# Tuning a nanobody against a TnsA endonuclease N-terminal domain protein

The target was a TnsA endonuclease N-terminal domain-containing protein from Microbacterium sp. SCN 69-37, possibly just one domain of it. Its site consisted mostly of strands and loops. Everything said here about structure and binding came from computational predictions, not measurements.

Target sequence: MARAVSIRAEVEWVIGGKHDRRDVLDAADVPFESVDVVRTPSSWKYKRNYEGYYWAATTGSHVWFESLYERAALMRLDRDRRVVGLAAQPMWIHWSGGLGKHAPDFFVRYRGGGAAIVDVKPVR

Starting nanobody: QVQLQESGGGLVQAGGSLRLSCAASGSSVSKHNVTWYRQAPGKQREWVATMYARGYPTYASSVEGRFTLSRDNAKNTVYLQMNSLKPEDTAVYYCNLRPYYNSYWGQGTQVTVSS

The two are predicted to dock like this:
């Protein structure tokens, strides 16, 4: 019998200008808080009015945001003393079966090694 | 301009020790996350360890317990003390720092561990 079709996820990231891509299960030791931003806006397209760089005291680096909601989320994360790493758009997540790809808004690294992917949505 | 220089690599027998240095200019190591990577010939660059700006170190599972990060702010340098070296630690070691929009890399220092 044919195996049931399953949805697989791969992650793609950039370190030092070099792209790498693996099954998500093989990416546990990737430091997504320290990789390059994967999404580069076209220089000929019109930019959104509320994008910019937030300077994060946590890392001493700028973190890109694309909305005021994202900036507010960054401010809350930067004040959280448990956060040690904070990166914008750190990877592409690719799903099989034609589901496309997604770059999360942020990756967060916590003291003790815990991590989260954050997607900021304007909700009530 | 931010510049990084790795040093301290060399040839060492298995079980031996080396201390690598990542010296920075144009930016402070105490205010940024500093990350060590390594790359063996024909392999992808692999994460080794991170010194977070808040002074908290983390290590890849393959080196935890053998490698230790430290930071000397007066010399603007992060150190990677490598003990109990194994042949599989043979690689070019790079440090990385991201003070602004871009990451900065040194040219690397070769570590060779003979059996």

Numbering is sequential along each chain, not by an antibody scheme. Residues belong to the binder unless marked as the target's, and "the parent" means the best design at that point.

## CDR2 and the base of CDR3

The first mutant had phenylalanine in place of Arg54, which hydrogen-bonded to target Thr58 and the backbone of target Asp78, Asp80, Arg81 and Val83. It was predicted to fall far short of the parent. No reliable pose emerged, probably because a phenyl ring cannot donate hydrogen bonds as arginine does.

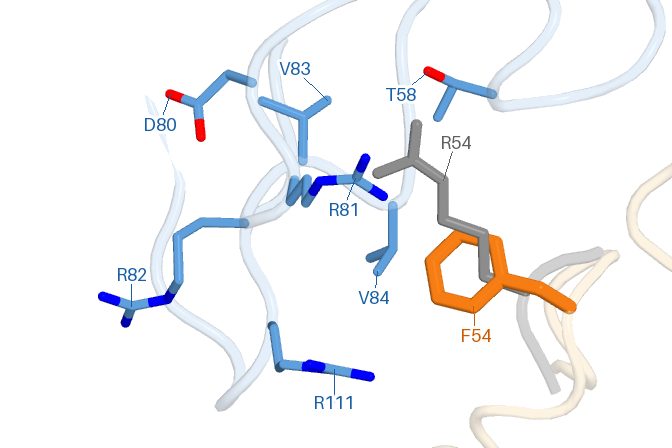
Phenylalanine (orange) in place of Arg54 (gray), overlaid on the parent's pose, with target residues including Thr58, Asp80 and Arg81 in blue. These views use one predicted model apiece and draw its polar contacts as dashes; the text counts only contacts that most of the models share.

Next came asparagine in place of Arg98, a CDR3 residue bonded to the backbone of target Val35. Predicted binding was flat. Asparagine bonded to the backbone of target Ser34 instead, apparently an even trade, and the parent stayed.

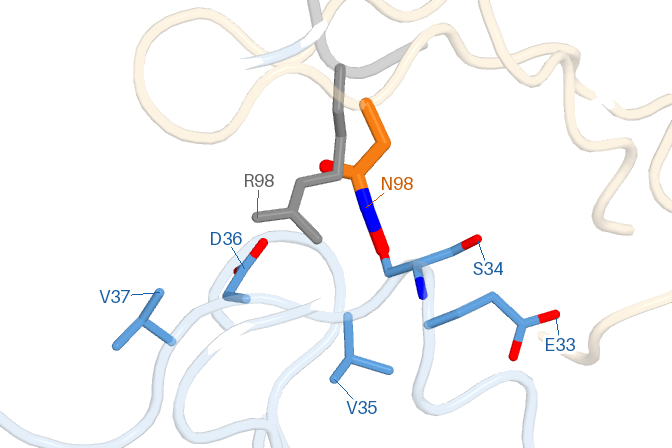
Asparagine in place of Arg98, beside target Ser34 and Val35.

Tyrosine in place of Arg98 was paired with tryptophan in place of Tyr52, which hydrogen-bonded to target Glu33 and rested against target Val84. The pair strongly disfavored modelled binding. It left no trustworthy pose, and either new ring might have been a poor fit.

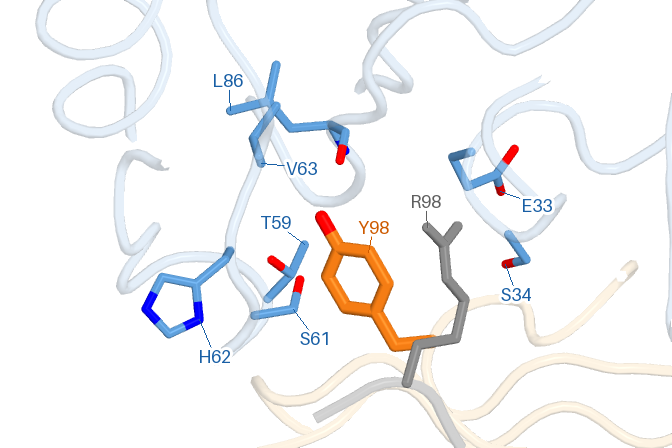
Tyrosine in place of Arg98, overlaid on the parent's pose near target Ser34 and His62.

Tyrosine in place of Arg54 again changed the residue bonded to target Thr58 and the nearby backbone. This mutant was predicted to underperform the parent badly. Its placement was uncertain, suggesting that a hydroxyl could not stand in for arginine's spread of donors.

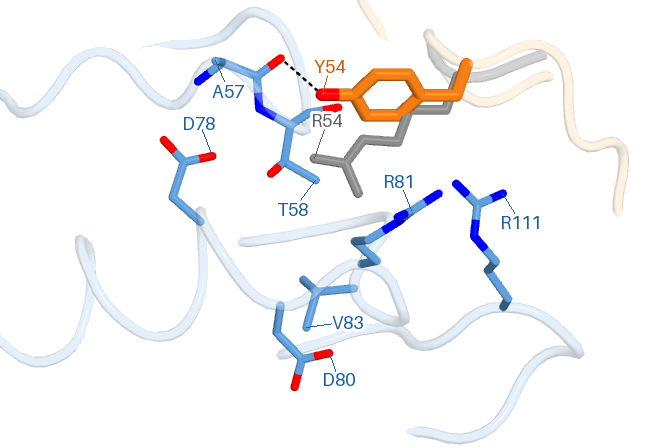
Tyrosine in place of Arg54, with target Thr58, Asp78 and Arg81.

Serine in place of Arg54 came with histidine in place of Tyr56, which lay against target Arg111 and bonded to the backbone of target Gly112. Computed binding was sharply down. No dependable pose remained; losing the arginine could explain that, although the replacements were not separated.

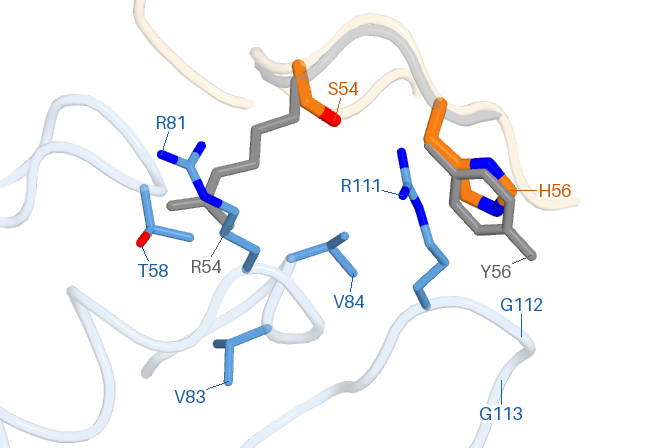
Serine and histidine in place of Arg54 and Tyr56, overlaid on the parent's pose near target Thr58 and Arg111.

Threonine in place of Arg98 shortened the side chain that reached target Val35. It favored predicted binding, and this mutant became the parent. Threonine both hydrogen-bonded to and nestled against target Ser34, which Pro99 and Asn102 now contacted too. A compact, branched residue probably let the loop settle there.

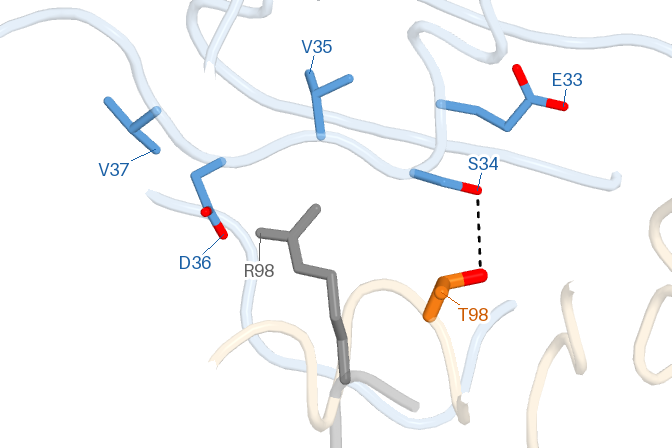
Threonine in place of Arg98, beside target Ser34 and Val35.

## Around target Glu33 and Ser34

Leucine went in place of Tyr52, which touched target Glu33, Val84 and Arg109, and phenylalanine in place of Pro99, which touched target Ser34. The prediction put this mutant far below the parent. With no credible pose, a lost hydroxyl and a crowded loop were both possible causes.

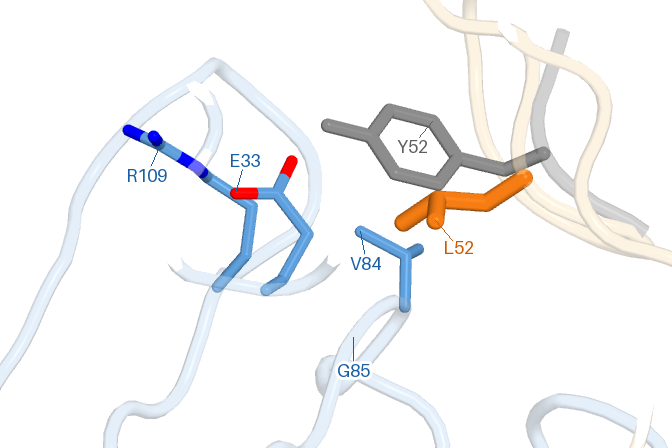
Leucine in place of Tyr52, overlaid on the parent's pose near target Glu33 and Val84.

Another mutant combined tryptophan in place of Tyr52, isoleucine in place of Asn33 and aspartate in place of Thr35. Asn33 had bonded to the backbone of target Val84, while Thr35 grazed target Ser34. Expected binding was far down. The complex could not be modelled reliably, so no single cause stood out.

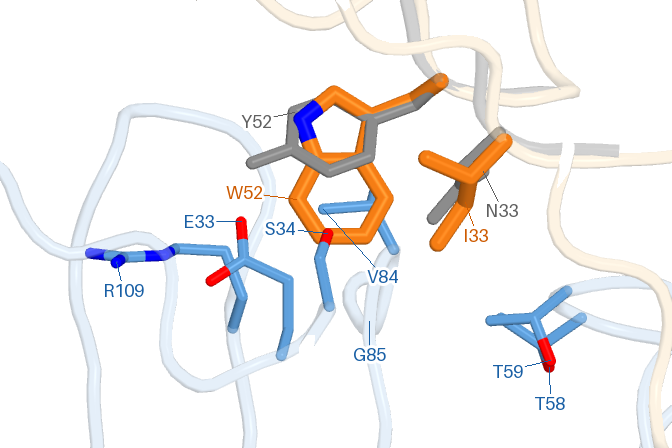
Tryptophan and isoleucine in place of Tyr52 and Asn33, overlaid on the parent's pose near target Glu33, Thr59 and Val84.

Valine in place of Thr35 and proline in place of Thr98 altered two neighbors of target Ser34. Together they favored computed binding, and both were carried forward. Pro98 still lay against that serine without the hydrogen bond, Val35 only grazed it, and Asn33 gained a backbone bond to target Thr59. Proline may have stiffened the loop, but valine could also have contributed.

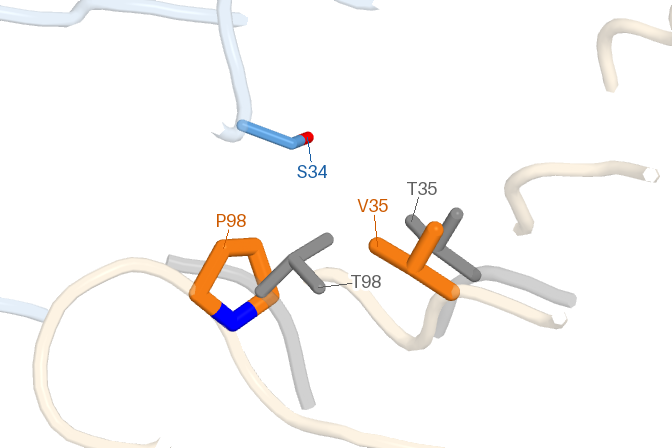
Proline and valine in place of Thr98 and Thr35, with target Ser34.

Tyrosine in place of Arg54, the partner of target Thr58, returned alongside leucine in place of Pro98, the partner of target Ser34. The mutant was predicted to trail the parent by a wide margin. It docked differently, with Tyr54 on target Thr59 and Gly60, and Leu98 on target Pro31 and Ser34, consistent with arginine having anchored the earlier pose.

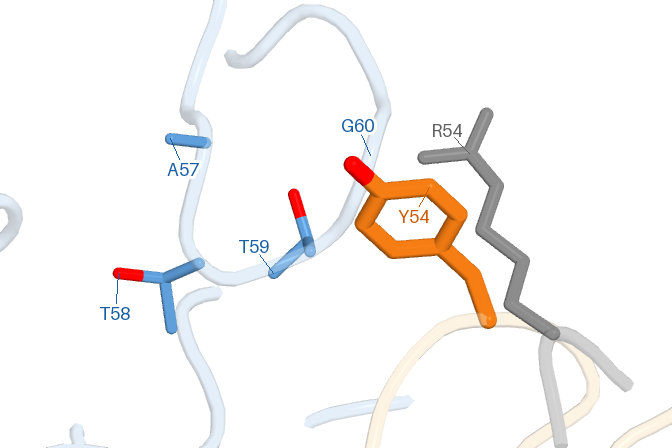
Tyrosine in place of Arg54 near target Thr59 and Gly60, with the parent overlaid on the mutant's pose.

Methionine in place of Tyr52, still bonded to target Glu33, accompanied aspartate in place of Ser103, which skimmed target Gly16. Predicted binding was down. Asp103 sat more firmly on that glycine, and methionine kept the packing on target Glu33 and Val84 but lost the hydrogen bond. That loss, or CDR1's reduced contact with target Thr59 and Gly60, may have been responsible.

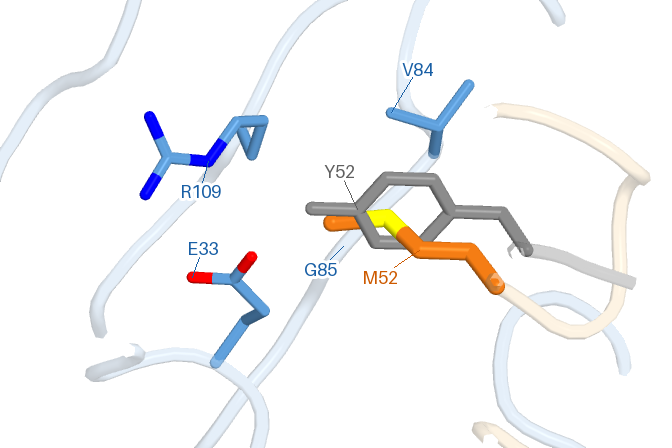
Methionine in place of Tyr52, with target Glu33 and Val84.

## CDR3 and its neighboring loops

Tryptophan went in place of Pro99, which only brushed target Val35, Asp36, Ser61 and His62. Its influence on modelled binding was neutral, so the parent stayed. The indole reached target Trp55 and Ser61, but hydrogen bonds lost elsewhere, including Asn33's to target Thr59, perhaps offset the gain.

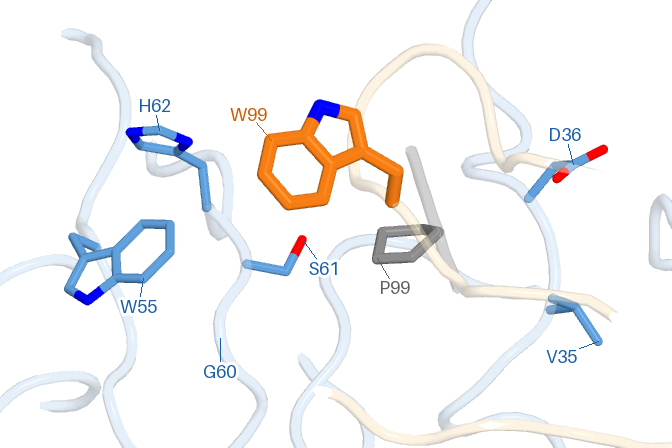
Tryptophan in place of Pro99, with target Trp55 and Ser61.

Tryptophan in place of Pro99 was then combined with glycine in place of Tyr100 and phenylalanine in place of Tyr101. Tyr100 had touched target Ser61 and bonded to target His62; Tyr101 had no consistent partner. This mutant was predicted to outperform the parent and succeeded it. Trp99 lay against target Trp55 and His62, pairing backbones with the latter, while Phe101 met target Tyr53 and His62. Glycine's flexibility may have helped seat the tryptophan, though it was never tested alone.

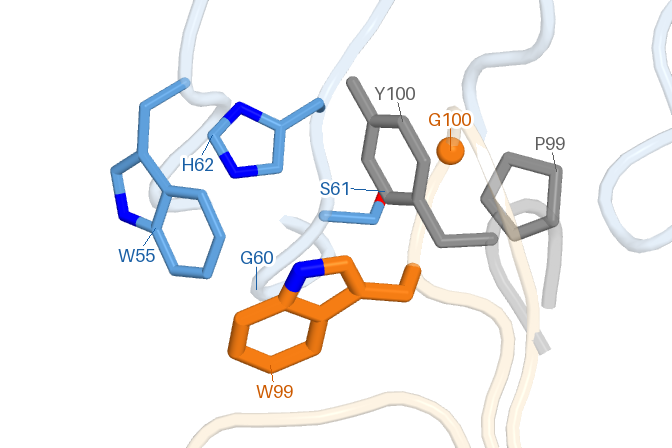
Glycine and tryptophan in place of Tyr100 and Pro99 near target Trp55 and His62, with the parent overlaid on the mutant's pose.

Arginine in place of Pro98 restored the original residue where proline rested on target Ser34. Computed binding was down. Arginine formed a salt bridge with target Asp36, but the backbone bonds from Asn33 to target Thr59 and Trp99 to target His62 vanished. Loop positioning apparently mattered more than the added charge pair.

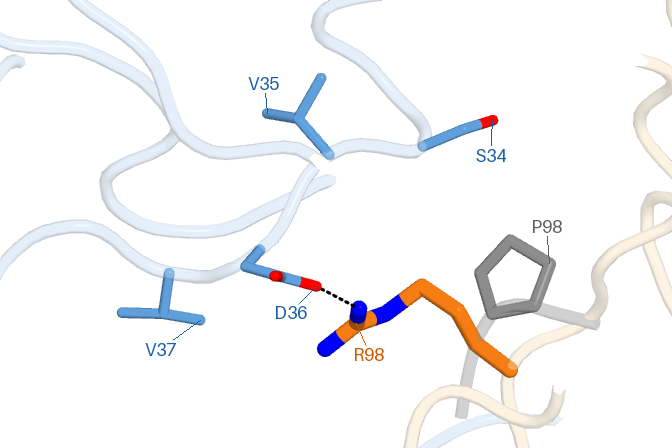
Arginine in place of Pro98, with target Ser34 and Asp36.

Tryptophan in place of Tyr52 was tried with methionine in place of Tyr56 and valine in place of Asn96. The old residues touched target Glu33, Arg111 and, faintly, Ser34, respectively. The set heavily disfavored predicted binding. As with every Trp52 mutant, no convincing pose emerged, which cast suspicion on the larger ring without isolating it.

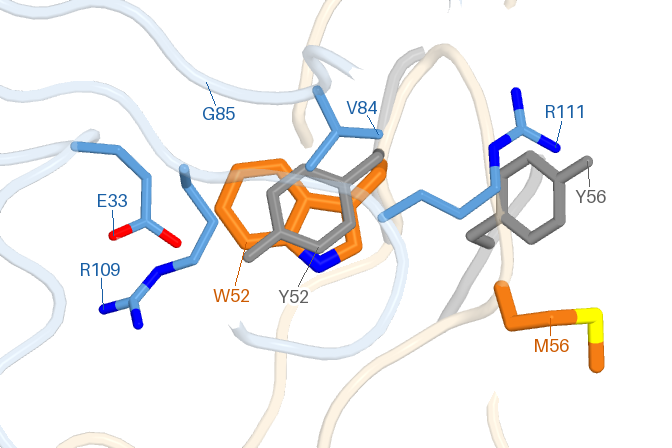
Tryptophan and methionine in place of Tyr52 and Tyr56, overlaid on the parent's pose near target Glu33 and Arg111.

Proline in place of Ala53, which hardly reached target Thr58, came with alanine in place of Trp99 and proline in place of Phe101, both partners of target His62. The mutant was predicted to underperform the parent. Pro53 met target Thr59 and Pro101 kept target Tyr53, but Ala99 made only glancing contact, and Arg54 lost its bonds to target Asp80 and Arg81. Either loop could have caused the decline.

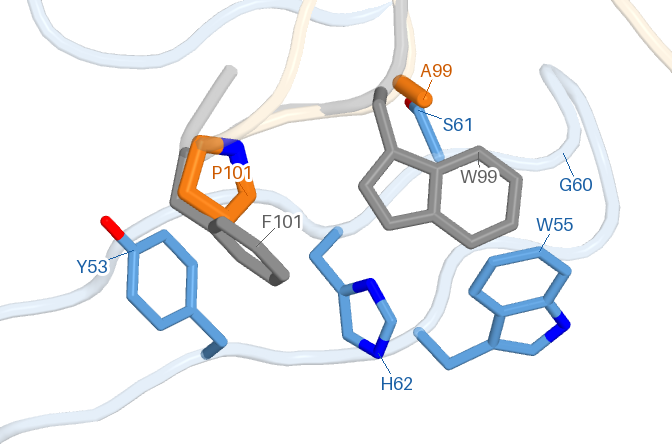
Alanine and proline in place of Trp99 and Phe101, with target Tyr53, Trp55 and His62.

Aspartate went in place of Asn33, glycine in place of Tyr56 and asparagine in place of Gly100. Asn33 had held target Thr59 and Val84, Tyr56 leaned on target Arg111, and Gly100 skimmed target Val37, Ser61 and His62. Modelled binding was steeply down. Asn100 bonded to the backbone of target Val37, His62 and Trp64, but positions 33 and 56 let go of target Val84 and Arg111, and Trp99 lost target Trp55 and its backbone pairing. Those losses seemingly outweighed the new bonds.

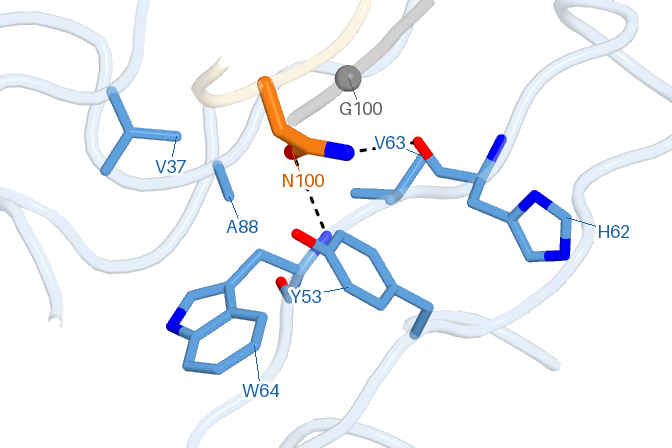
Asparagine in place of Gly100, with target Val37, His62 and Trp64.

Serine in place of Phe101 removed the ring lying against target Tyr53 and His62. Its predicted influence was neutral, and phenylalanine stayed. Serine still touched target Tyr53, suggesting that the ring was dispensable.

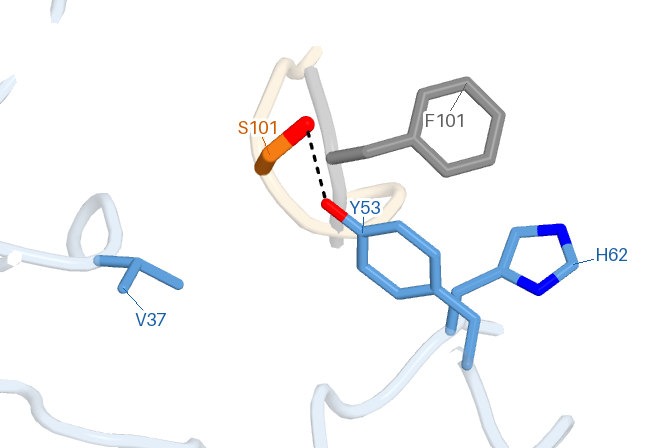
Serine in place of Phe101, with target Tyr53 and His62.

## The interface as a whole

The best design carried Val35, Pro98, Trp99, Gly100 and Phe101. It was predicted to bind far better than the starting nanobody, with a confidently modelled interface.

Final sequence: QVQLQESGGGLVQAGGSLRLSCAASGSSVSKHNVVWYRQAPGKQREWVATMYARGYPTYASSVEGRFTLSRDNAKNTVYLQMNSLKPEDTAVYYCNLPWGFNSYWGQGTQVTVSS

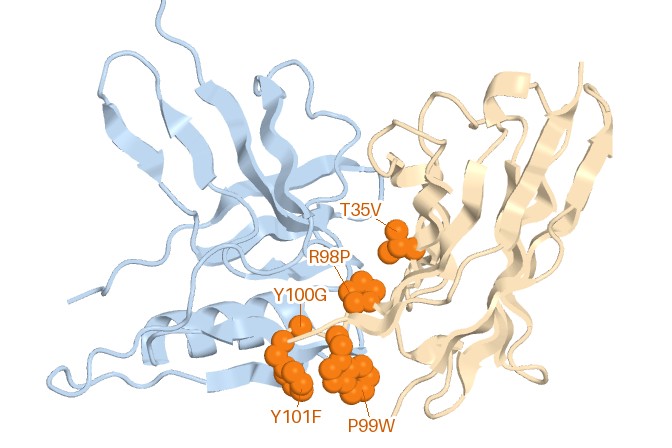
The final complex, with the target pale blue, the binder pale orange and side chains differing from the start as orange spheres.

The predictions favored a binder anchored by Arg54, donating hydrogen bonds to target Thr58 and the backbone around target Arg81. They also supported keeping Tyr52 at target Glu33, Asn33 at target Thr59 and Val84, and Tyr56 at target Arg111, although these were only changed in combinations. Lys31 and His32 held target Gly60, and framework Tyr37, Trp47 and Trp105 covered the patch around target Ile15 and Pro31, but none was varied.

In CDR3, the predictions favored compact threonine or proline at 98 against target Ser34, and Trp99 together with Gly100 beside target Trp55 and His62. Position 101 accepted a ring or a small polar residue. They argued against aromatics at 54, against returning to arginine at 98 and, less certainly, against tryptophan or purely nonpolar side chains at 52.